Substitutions in a minibinder against an Actinoplanes DUF3168 domain-containing protein

Target sequence: MITEHAAPVLAALRGIANPALTVSDGPADPQNPPDLPYVVPYISIDVPDAVSFEEAYDKVTCTIAVHSVAGNSDAVRRVADRVLAALLGLRPVIPGRDCSRIRRVDGQPPDWDRSTGRLLVWQVDVFEYETLPG

Starting binder sequence: QRPRLFQKRDGGWLWGQRVPPRDGRPLILRFRFFPFPNQPDPPPDFLREVAERAAERLLELLGIPDARILRVKVSDNSVQITYRLPPRRRR

A model of the two together, with the target as the first chain:
């Protein structure tokens, strides 16, 4: 179930082009990070507690948190804008499920770290979409 | 607008919210952890330890400070806290 919900989101992020945007599968290794800029998606689903009489109406909520990572605030904003352009309003296609459009539901201002000698800036944006059997 | 948990803690973001209530179902808070890009991977039991230490505080931040925690469940990268509200006042 998670694989089917994650696949269209990852395809949208990996499809960002001109230029391509590096997508890290899970947290980057801080001792061997990707070249800047890059994004780190965290994709998960919530399902109802489905041991009940309501199994036939299993609404799934898919949550996508994305860290946009770059070397300065302007670069982070540009990466985040590209992520927004790829995800906002997208209606994923999952066989056997009716999907909503992806919407942005949360976020935080950029954060900073200079402890390694170079400036690292990141920004989190959180998106959601929902699916029903269909 | 439903209250959401968005808390900087232990090298990442804890993000979550109350699951919408359903008749006959327990009340549930569900949250996830998003490590910062400058942090190492968390240890294997990290989410359980955070949930056990911080569950009352997390519920307080969501505006339900008198909640009684019944169960903490950790699966994959998420935490599910089952809780009960204090009895409603009679009107």

All structures, and the effect of every substitution, were computed rather than measured.

After P35Y+D41I, predicted affinity was far lower than that of the starting binder, which served as the template. Binder Pro35, in the third strand, had rested against target Pro27 and Tyr42, its backbone hydrogen-bonded to Tyr42 and His67, whereas loop residue Asp41 only grazed Pro27. The mutant could not be placed reliably on the target, possibly because tyrosine was too bulky for the proline's site.

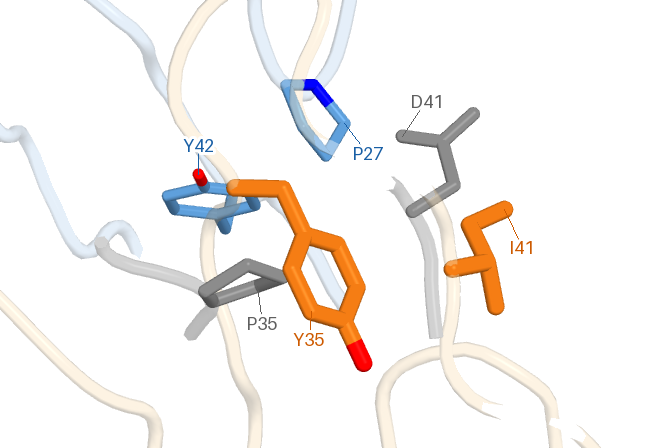
P35Y+D41I overlaid on the template pose near target Pro27 and Tyr42, with old side chains gray, new ones orange and target residues blue. The close-ups each come from a single predicted structure, whose polar contacts are dashed; the discussion ignores those that don't recur across predictions.

The best guess from modelling was that R30Q+F34W+P35Y greatly weakened binding. All three substitutions lay in the binder's third strand, where Arg30 had formed a salt bridge with target Asp46 and Phe34 had lain against Tyr42 and Ala65. No dependable pose emerged, so the loss of charge could not be separated from the enlargement of two neighboring side chains.

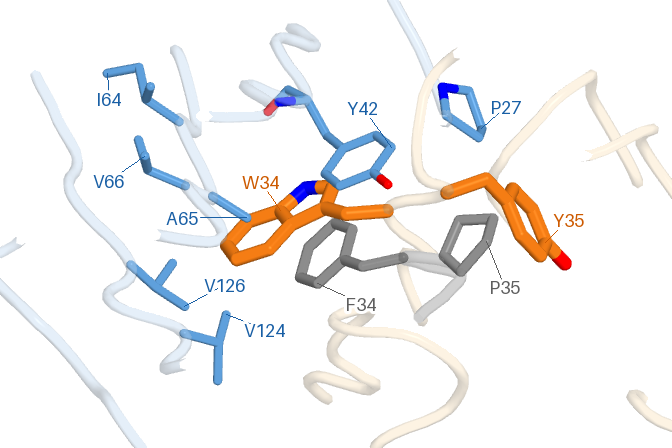
F34W and P35Y overlaid on the template pose near target Pro27, Tyr42 and Ala65.

The binder was modified through Q17V+R22K+R30L, and its computed affinity fell. Binder Leu30 still touched target Asp46 but could not pair with its charge, Lys22 lost the arginine's salt bridge to Glu54, and Val17 gave up a marginal contact with Glu128. New packing elsewhere, against target Val51 and Leu120, apparently did not compensate.

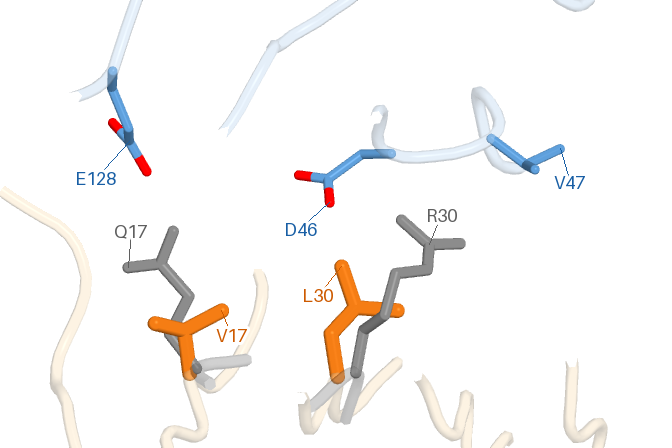
R30L and Q17V with target Asp46, Val47 and Glu128.

There was reason to expect that R22K+R32K made binding stronger. In the binder's third strand, Lys32 kept the hydrogen bond to target Ser44 and the salt bridge to Asp46, trading a bond to the Ile45 backbone for packing against Thr63. Loop residue Lys22 again lost Glu54, while binder Arg25 met target Val51. A better fit at position 32 was a plausible, though not isolated, cause. This mutant became the template.

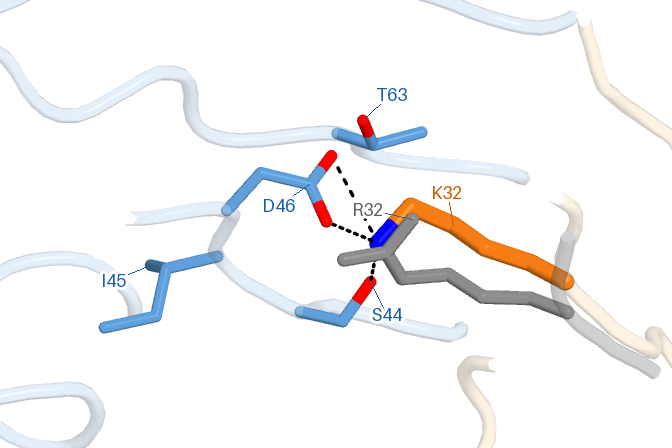
R32K with target Ser44, Ile45, Asp46 and Thr63.

As a result of F6Q+R25K, much of the predicted affinity was lost. Phe6, in the binder's first strand, had covered target Asp106, Gly107, Gln108, Val124 and Val126. Gln6 hydrogen-bonded to Asp106 and Gln108 but left the valines, suggesting that polar bonds were a poor exchange for burying this surface. Binder Lys25 made only glancing contacts, and Pro35 lost its backbone bond to target His67.

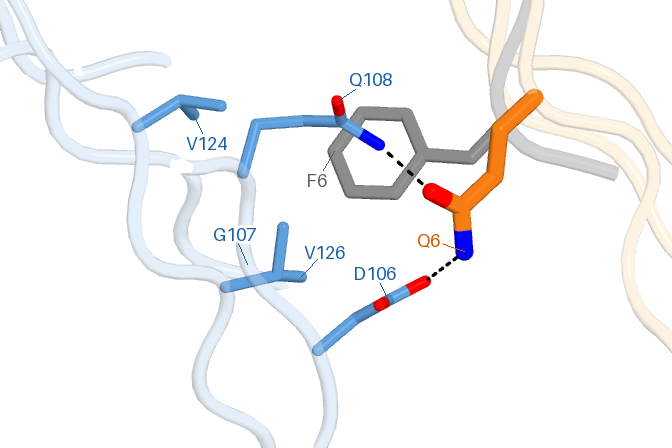
F6Q with target Asp106, Gly107, Gln108, Val124 and Val126.

After N38R+P40W, modelled affinity was lower. In the loop following the binder's third strand, Arg38 replaced a hydrogen bond to target Asp113 with a salt bridge and touched Leu120, but no longer lay against Trp122. Trp40 extended the proline's contact with target Pro30 to Ala28 and Asp29. Binder Pro37 gained a backbone bond to target Ala28, while Pro35 lost its bond to His67 and Arg25 left Val51. The larger residues may have shifted the loop unfavorably.

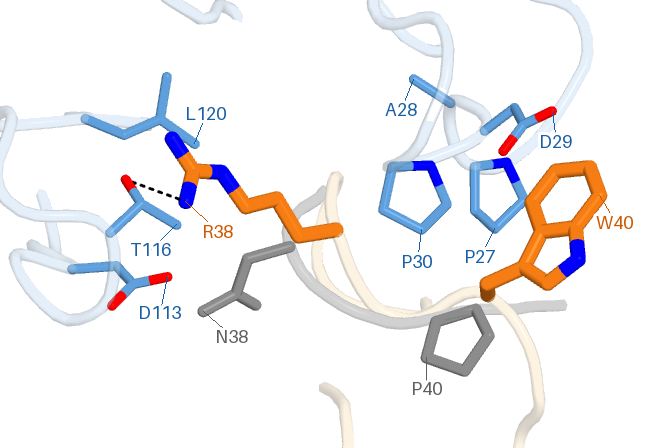
N38R+P40W with target Ala28, Asp29, Pro30, Asp113 and Leu120.

Modelling suggested that K32E+P35W weakened binding severely, and it yielded no trustworthy pose. Glutamate put a negative charge where binder Lys32 had paired with target Asp46, and tryptophan demanded far more room than Pro35 had occupied against target Pro27 and Tyr42. Either repulsion or crowding could have been responsible.

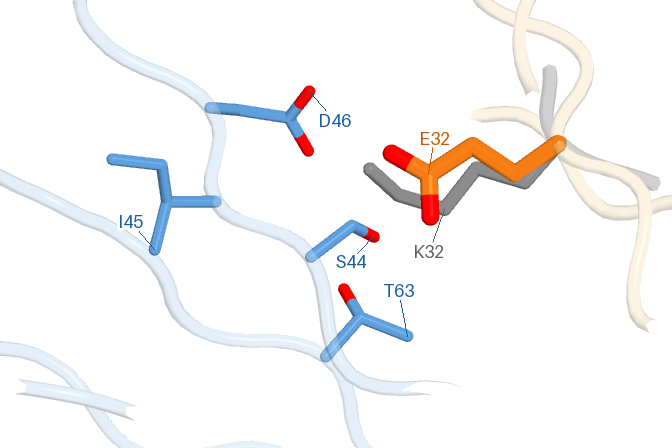
K32E overlaid on the template pose near target Ser44, Asp46 and Thr63.

With R2P+K32H+P40S introduced, predicted affinity rose. Binder His32 retained the hydrogen bond to target Ser44 and the packing on Thr63 without a salt bridge to Asp46, so that charge pair appeared dispensable. Position 2 made no lasting contact before or after, and Ser40 merely brushed target Pro30. Binder Gln17 gained a hydrogen bond to target Glu128 and Pro37 reached Tyr38, although Arg25 left Val51. No single substitution could be credited, and all three passed into the template.

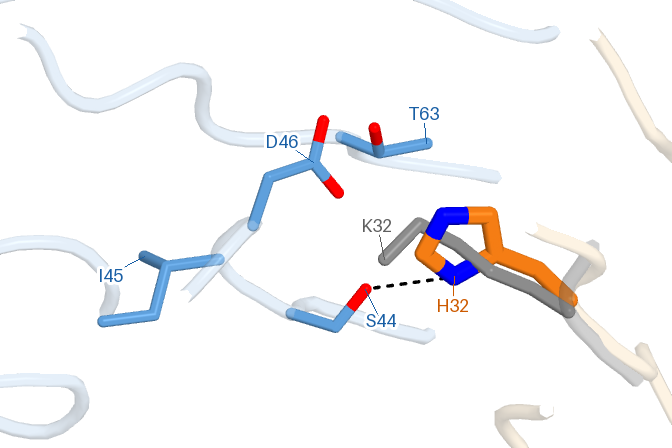
K32H with target Ser44, Ile45, Asp46 and Thr63.

F6H+Q39M was expected to make binding much weaker, and the complex could not be modelled with confidence. Binder Gln39 had only skimmed target Pro27 and Pro30, so the likelier cause was His6, whose smaller, polar ring would suit target Val124 and Val126 less well than phenylalanine.

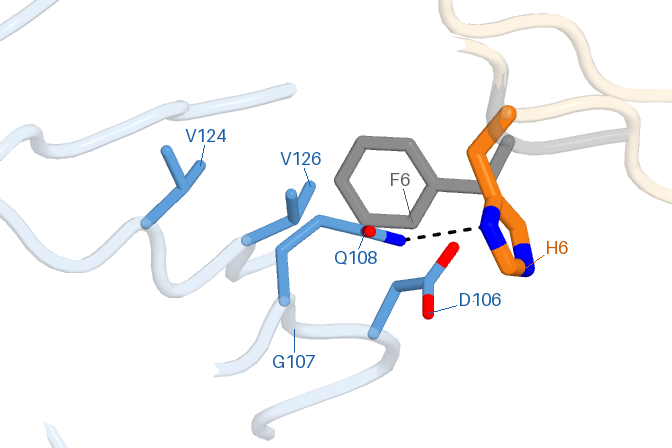
F6H with target Asp106, Gly107, Gln108, Val124 and Val126.

F34L+S40L resulted in a large loss of computed affinity. Binder Leu34 still met target Tyr42 and Ala65, and Leu40 settled against Pro30. However, binder Trp15, His32 and Pro37 lost their packing with target Val105, Thr63 and Tyr38, respectively. Replacing the flat ring at position 34 may have altered how the whole sheet sat.

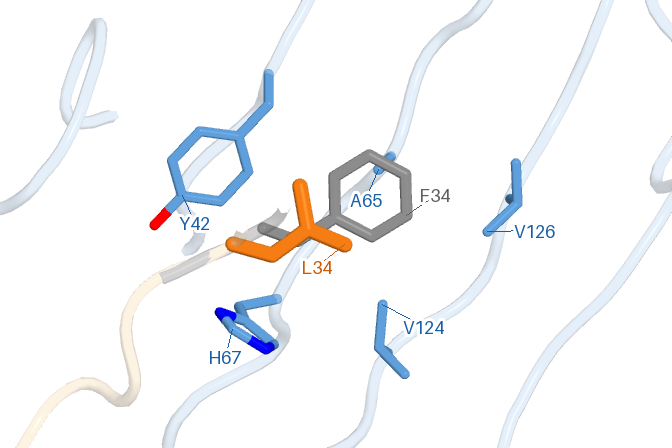
F34L with target Tyr42, Ala65, His67, Val124 and Val126.

After F6H+F36Q, predicted affinity was far lower, and no reliable pose was found. Both substitutions made a hydrophobic contact more polar, since binder Phe6 had covered the target valines and loop residue Phe36 had rested on target Trp122. The recurrence of this result with His6 pointed toward position 6 and left the role of Phe36 unresolved.

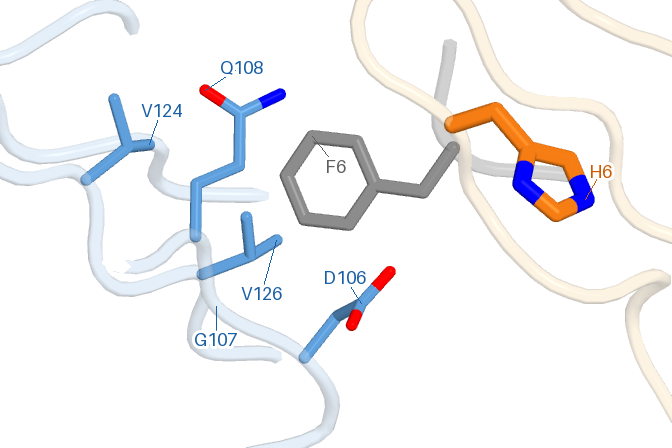
F6H beside target Gln108, Val124 and Val126.

The likely effect of R4D+R30K+T82V, as modelled, was much weaker binding. Binder Arg4 had packed against target Val105 and hydrogen-bonded to its backbone, whereas Asp4, short and negative near an acidic surface, held no contact. Lys30 preserved the salt bridge to target Asp46, and position 82, in the fifth strand, remained out of contact. The binder's Gln17 also lost target Glu128, and its Pro37 lost Tyr38.

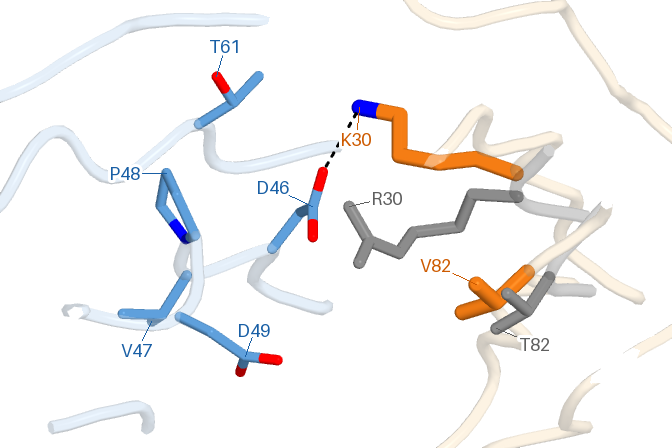
R30K and T82V with target Asp46, Val47, Asp49 and Thr61.

Modification through R30K+R71M lowered the predicted affinity. Binder Lys30 kept the salt bridge to target Asp46 and bonded to the Ile45 backbone, but lacked the arginine's packing against Asp46. Position 71, in the fourth strand, had no steady partner in either form. Contacts with target Val105, Thr63 and Tyr38 were also reduced. Retaining the charge at position 30 thus did not guarantee the same fit.

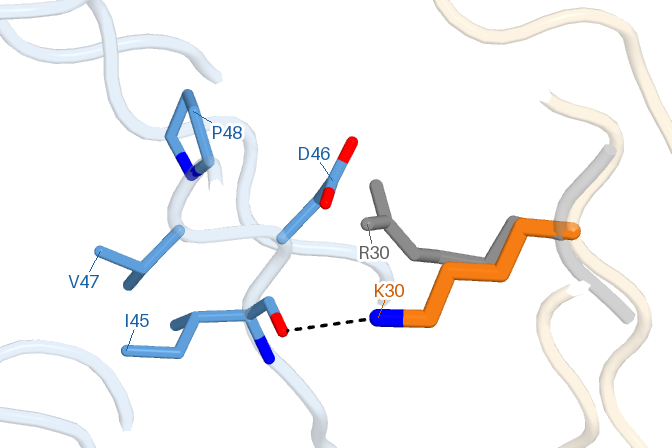
R30K with target Ile45, Asp46, Val47 and Pro48.

There were grounds to expect much weaker binding from R4N+K8P. Binder Asn4 scarcely reached target Val105 and Asp106, and Pro8 abolished the lysine's salt bridge to Asp111. Proline, lacking a backbone amide hydrogen, may also have distorted the first strand, which carried Phe6. Binder Trp13 gained contact with target His67, evidently to little benefit.

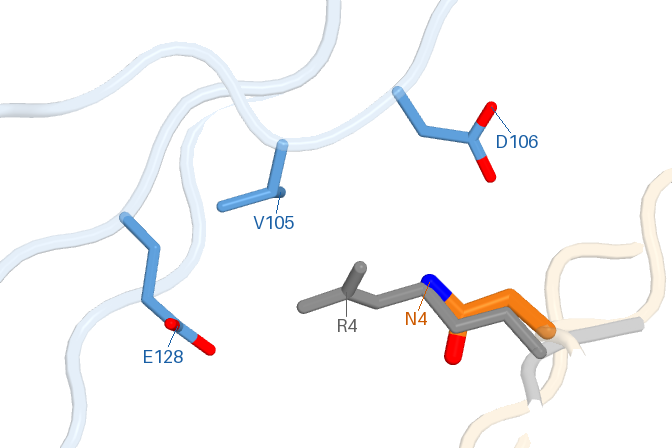
R4N with target Val105, Asp106 and Glu128.

As a result of F6Y+R71Y, computed affinity dropped steeply, and the binder's placement became uncertain. Since binder Arg71 had held no stable contact, suspicion fell on Tyr6, whose added hydroxyl might have found neither room nor a partner on the patch around target Val124 and Val126.

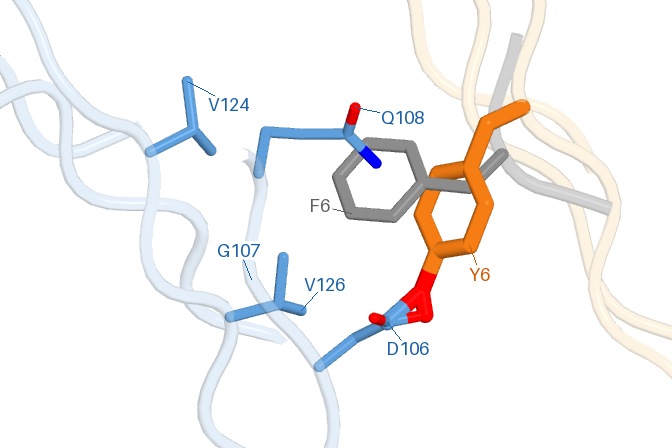
F6Y with target Asp106, Gly107, Gln108, Val124 and Val126.

After W13Y+K22R, predicted affinity was higher. In the binder's second strand, Tyr13 kept the tryptophan's contacts with target Gln108 and Val124, added His67 and Trp122, and hydrogen-bonded to Trp122. Binder Phe6 gained a backbone bond to target Gln108, although Arg4 lost its bond to Val105 and Pro37 left Tyr38. The restored Arg22 only grazed target Asp58, with which Lys22 had formed a salt bridge, making the slimmer, hydrogen-bonding ring at position 13 the likelier source of the gain. Both substitutions entered the template.

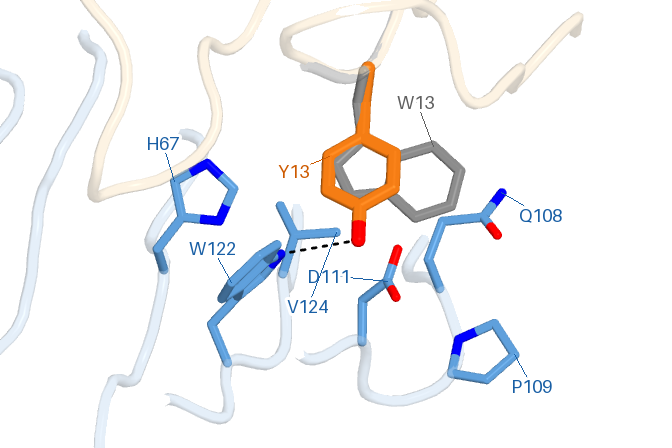
W13Y with target His67, Gln108, Trp122 and Val124.

The computed estimate was that F6L+P21S greatly weakened binding. Binder Leu6 touched only target Gly107 and Gln108, losing Asp106, both valines and the backbone bond, while loop position 21 stayed out of contact. Binder Tyr13 gained a hydrogen bond to target Asp111, but Phe34 and Pro35 left Val126 and Pro27. Hydrophobicity without the breadth of a phenyl ring seemed insufficient at position 6.

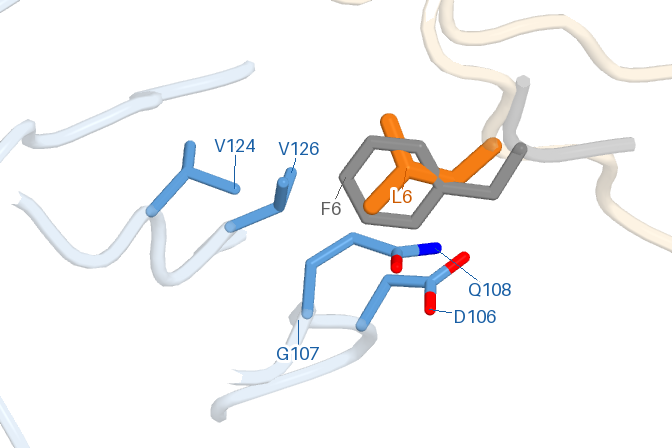
F6L with target Asp106, Gly107, Gln108, Val124 and Val126.

The binder was altered through V19L+F34Y, and its predicted affinity fell sharply. Binder Tyr34 stayed against target Tyr42 and Ala65 but lost Val126, and nearby Pro35 and Asn38 lost target Pro27 and Leu120. Leu19, in a loop, newly touched target Asp46. The hydroxyl may have been hard to accommodate, or leucine may have intruded on the acidic site.

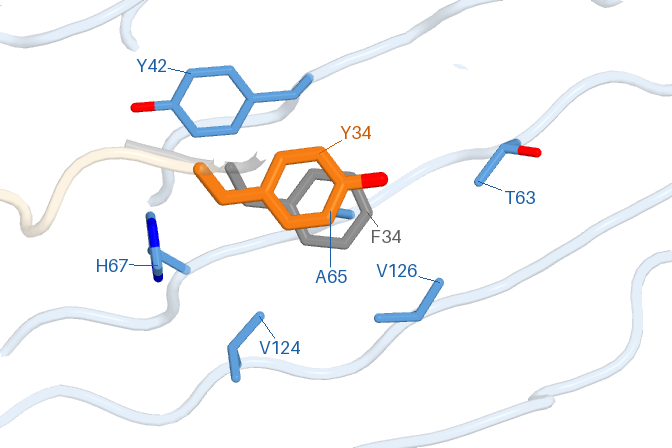
F34Y with target Tyr42, Ala65, Val124 and Val126.

The best design overall carried R2P+W13Y+R32H+P40S, had a confidently modelled interface and was predicted to bind far better than the starting binder.

Its sequence was: QPPRLFQKRDGGYLWGQRVPPRDGRPLILRFHFFPFPNQSDPPPDFLREVAERAAERLLELLGIPDARILRVKVSDNSVQITYRLPPRRRR

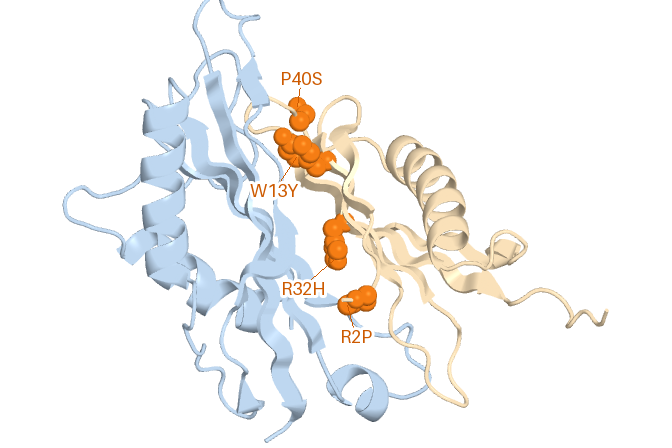
The final complex, with the target pale blue, the binder pale orange and side chains differing from the start as orange spheres.

The predictions favored a binder sheet with closely fitted rings at its center: Phe6 over target Gly107, Gln108, Val124 and Val126, Phe34 against Tyr42, Ala65 and Val126, and compact Pro35 against Pro27 and Tyr42. Every mutant altering one of these three fared far worse, although each also carried another substitution. Tyrosine was favored at position 13, reaching target His67 and Trp122, and histidine at position 32, where it hydrogen-bonded to Ser44 and Asp46 in the final model. Binder Trp15 covered target Thr63, Val105 and Val126, while Phe36 and Pro37 lay against Trp122.

Around this center, the predictions favored basic and hydrogen-bonding residues facing the target's acids: binder Lys8 with Asp111, Arg30 with Asp46, Asn38 with Asp113 and Gln17 with Glu128. In the final model, binder Arg25 also paired with target Glu55 and Asp58, and Arg71 and Lys73 with Asp49. The changes to avoid, as far as these combined substitutions showed, were replacing either central phenylalanine, even with tyrosine or leucine, enlarging Pro35, replacing Arg4 or Arg30, putting proline at position 8, and adding negative charge opposite target Asp46.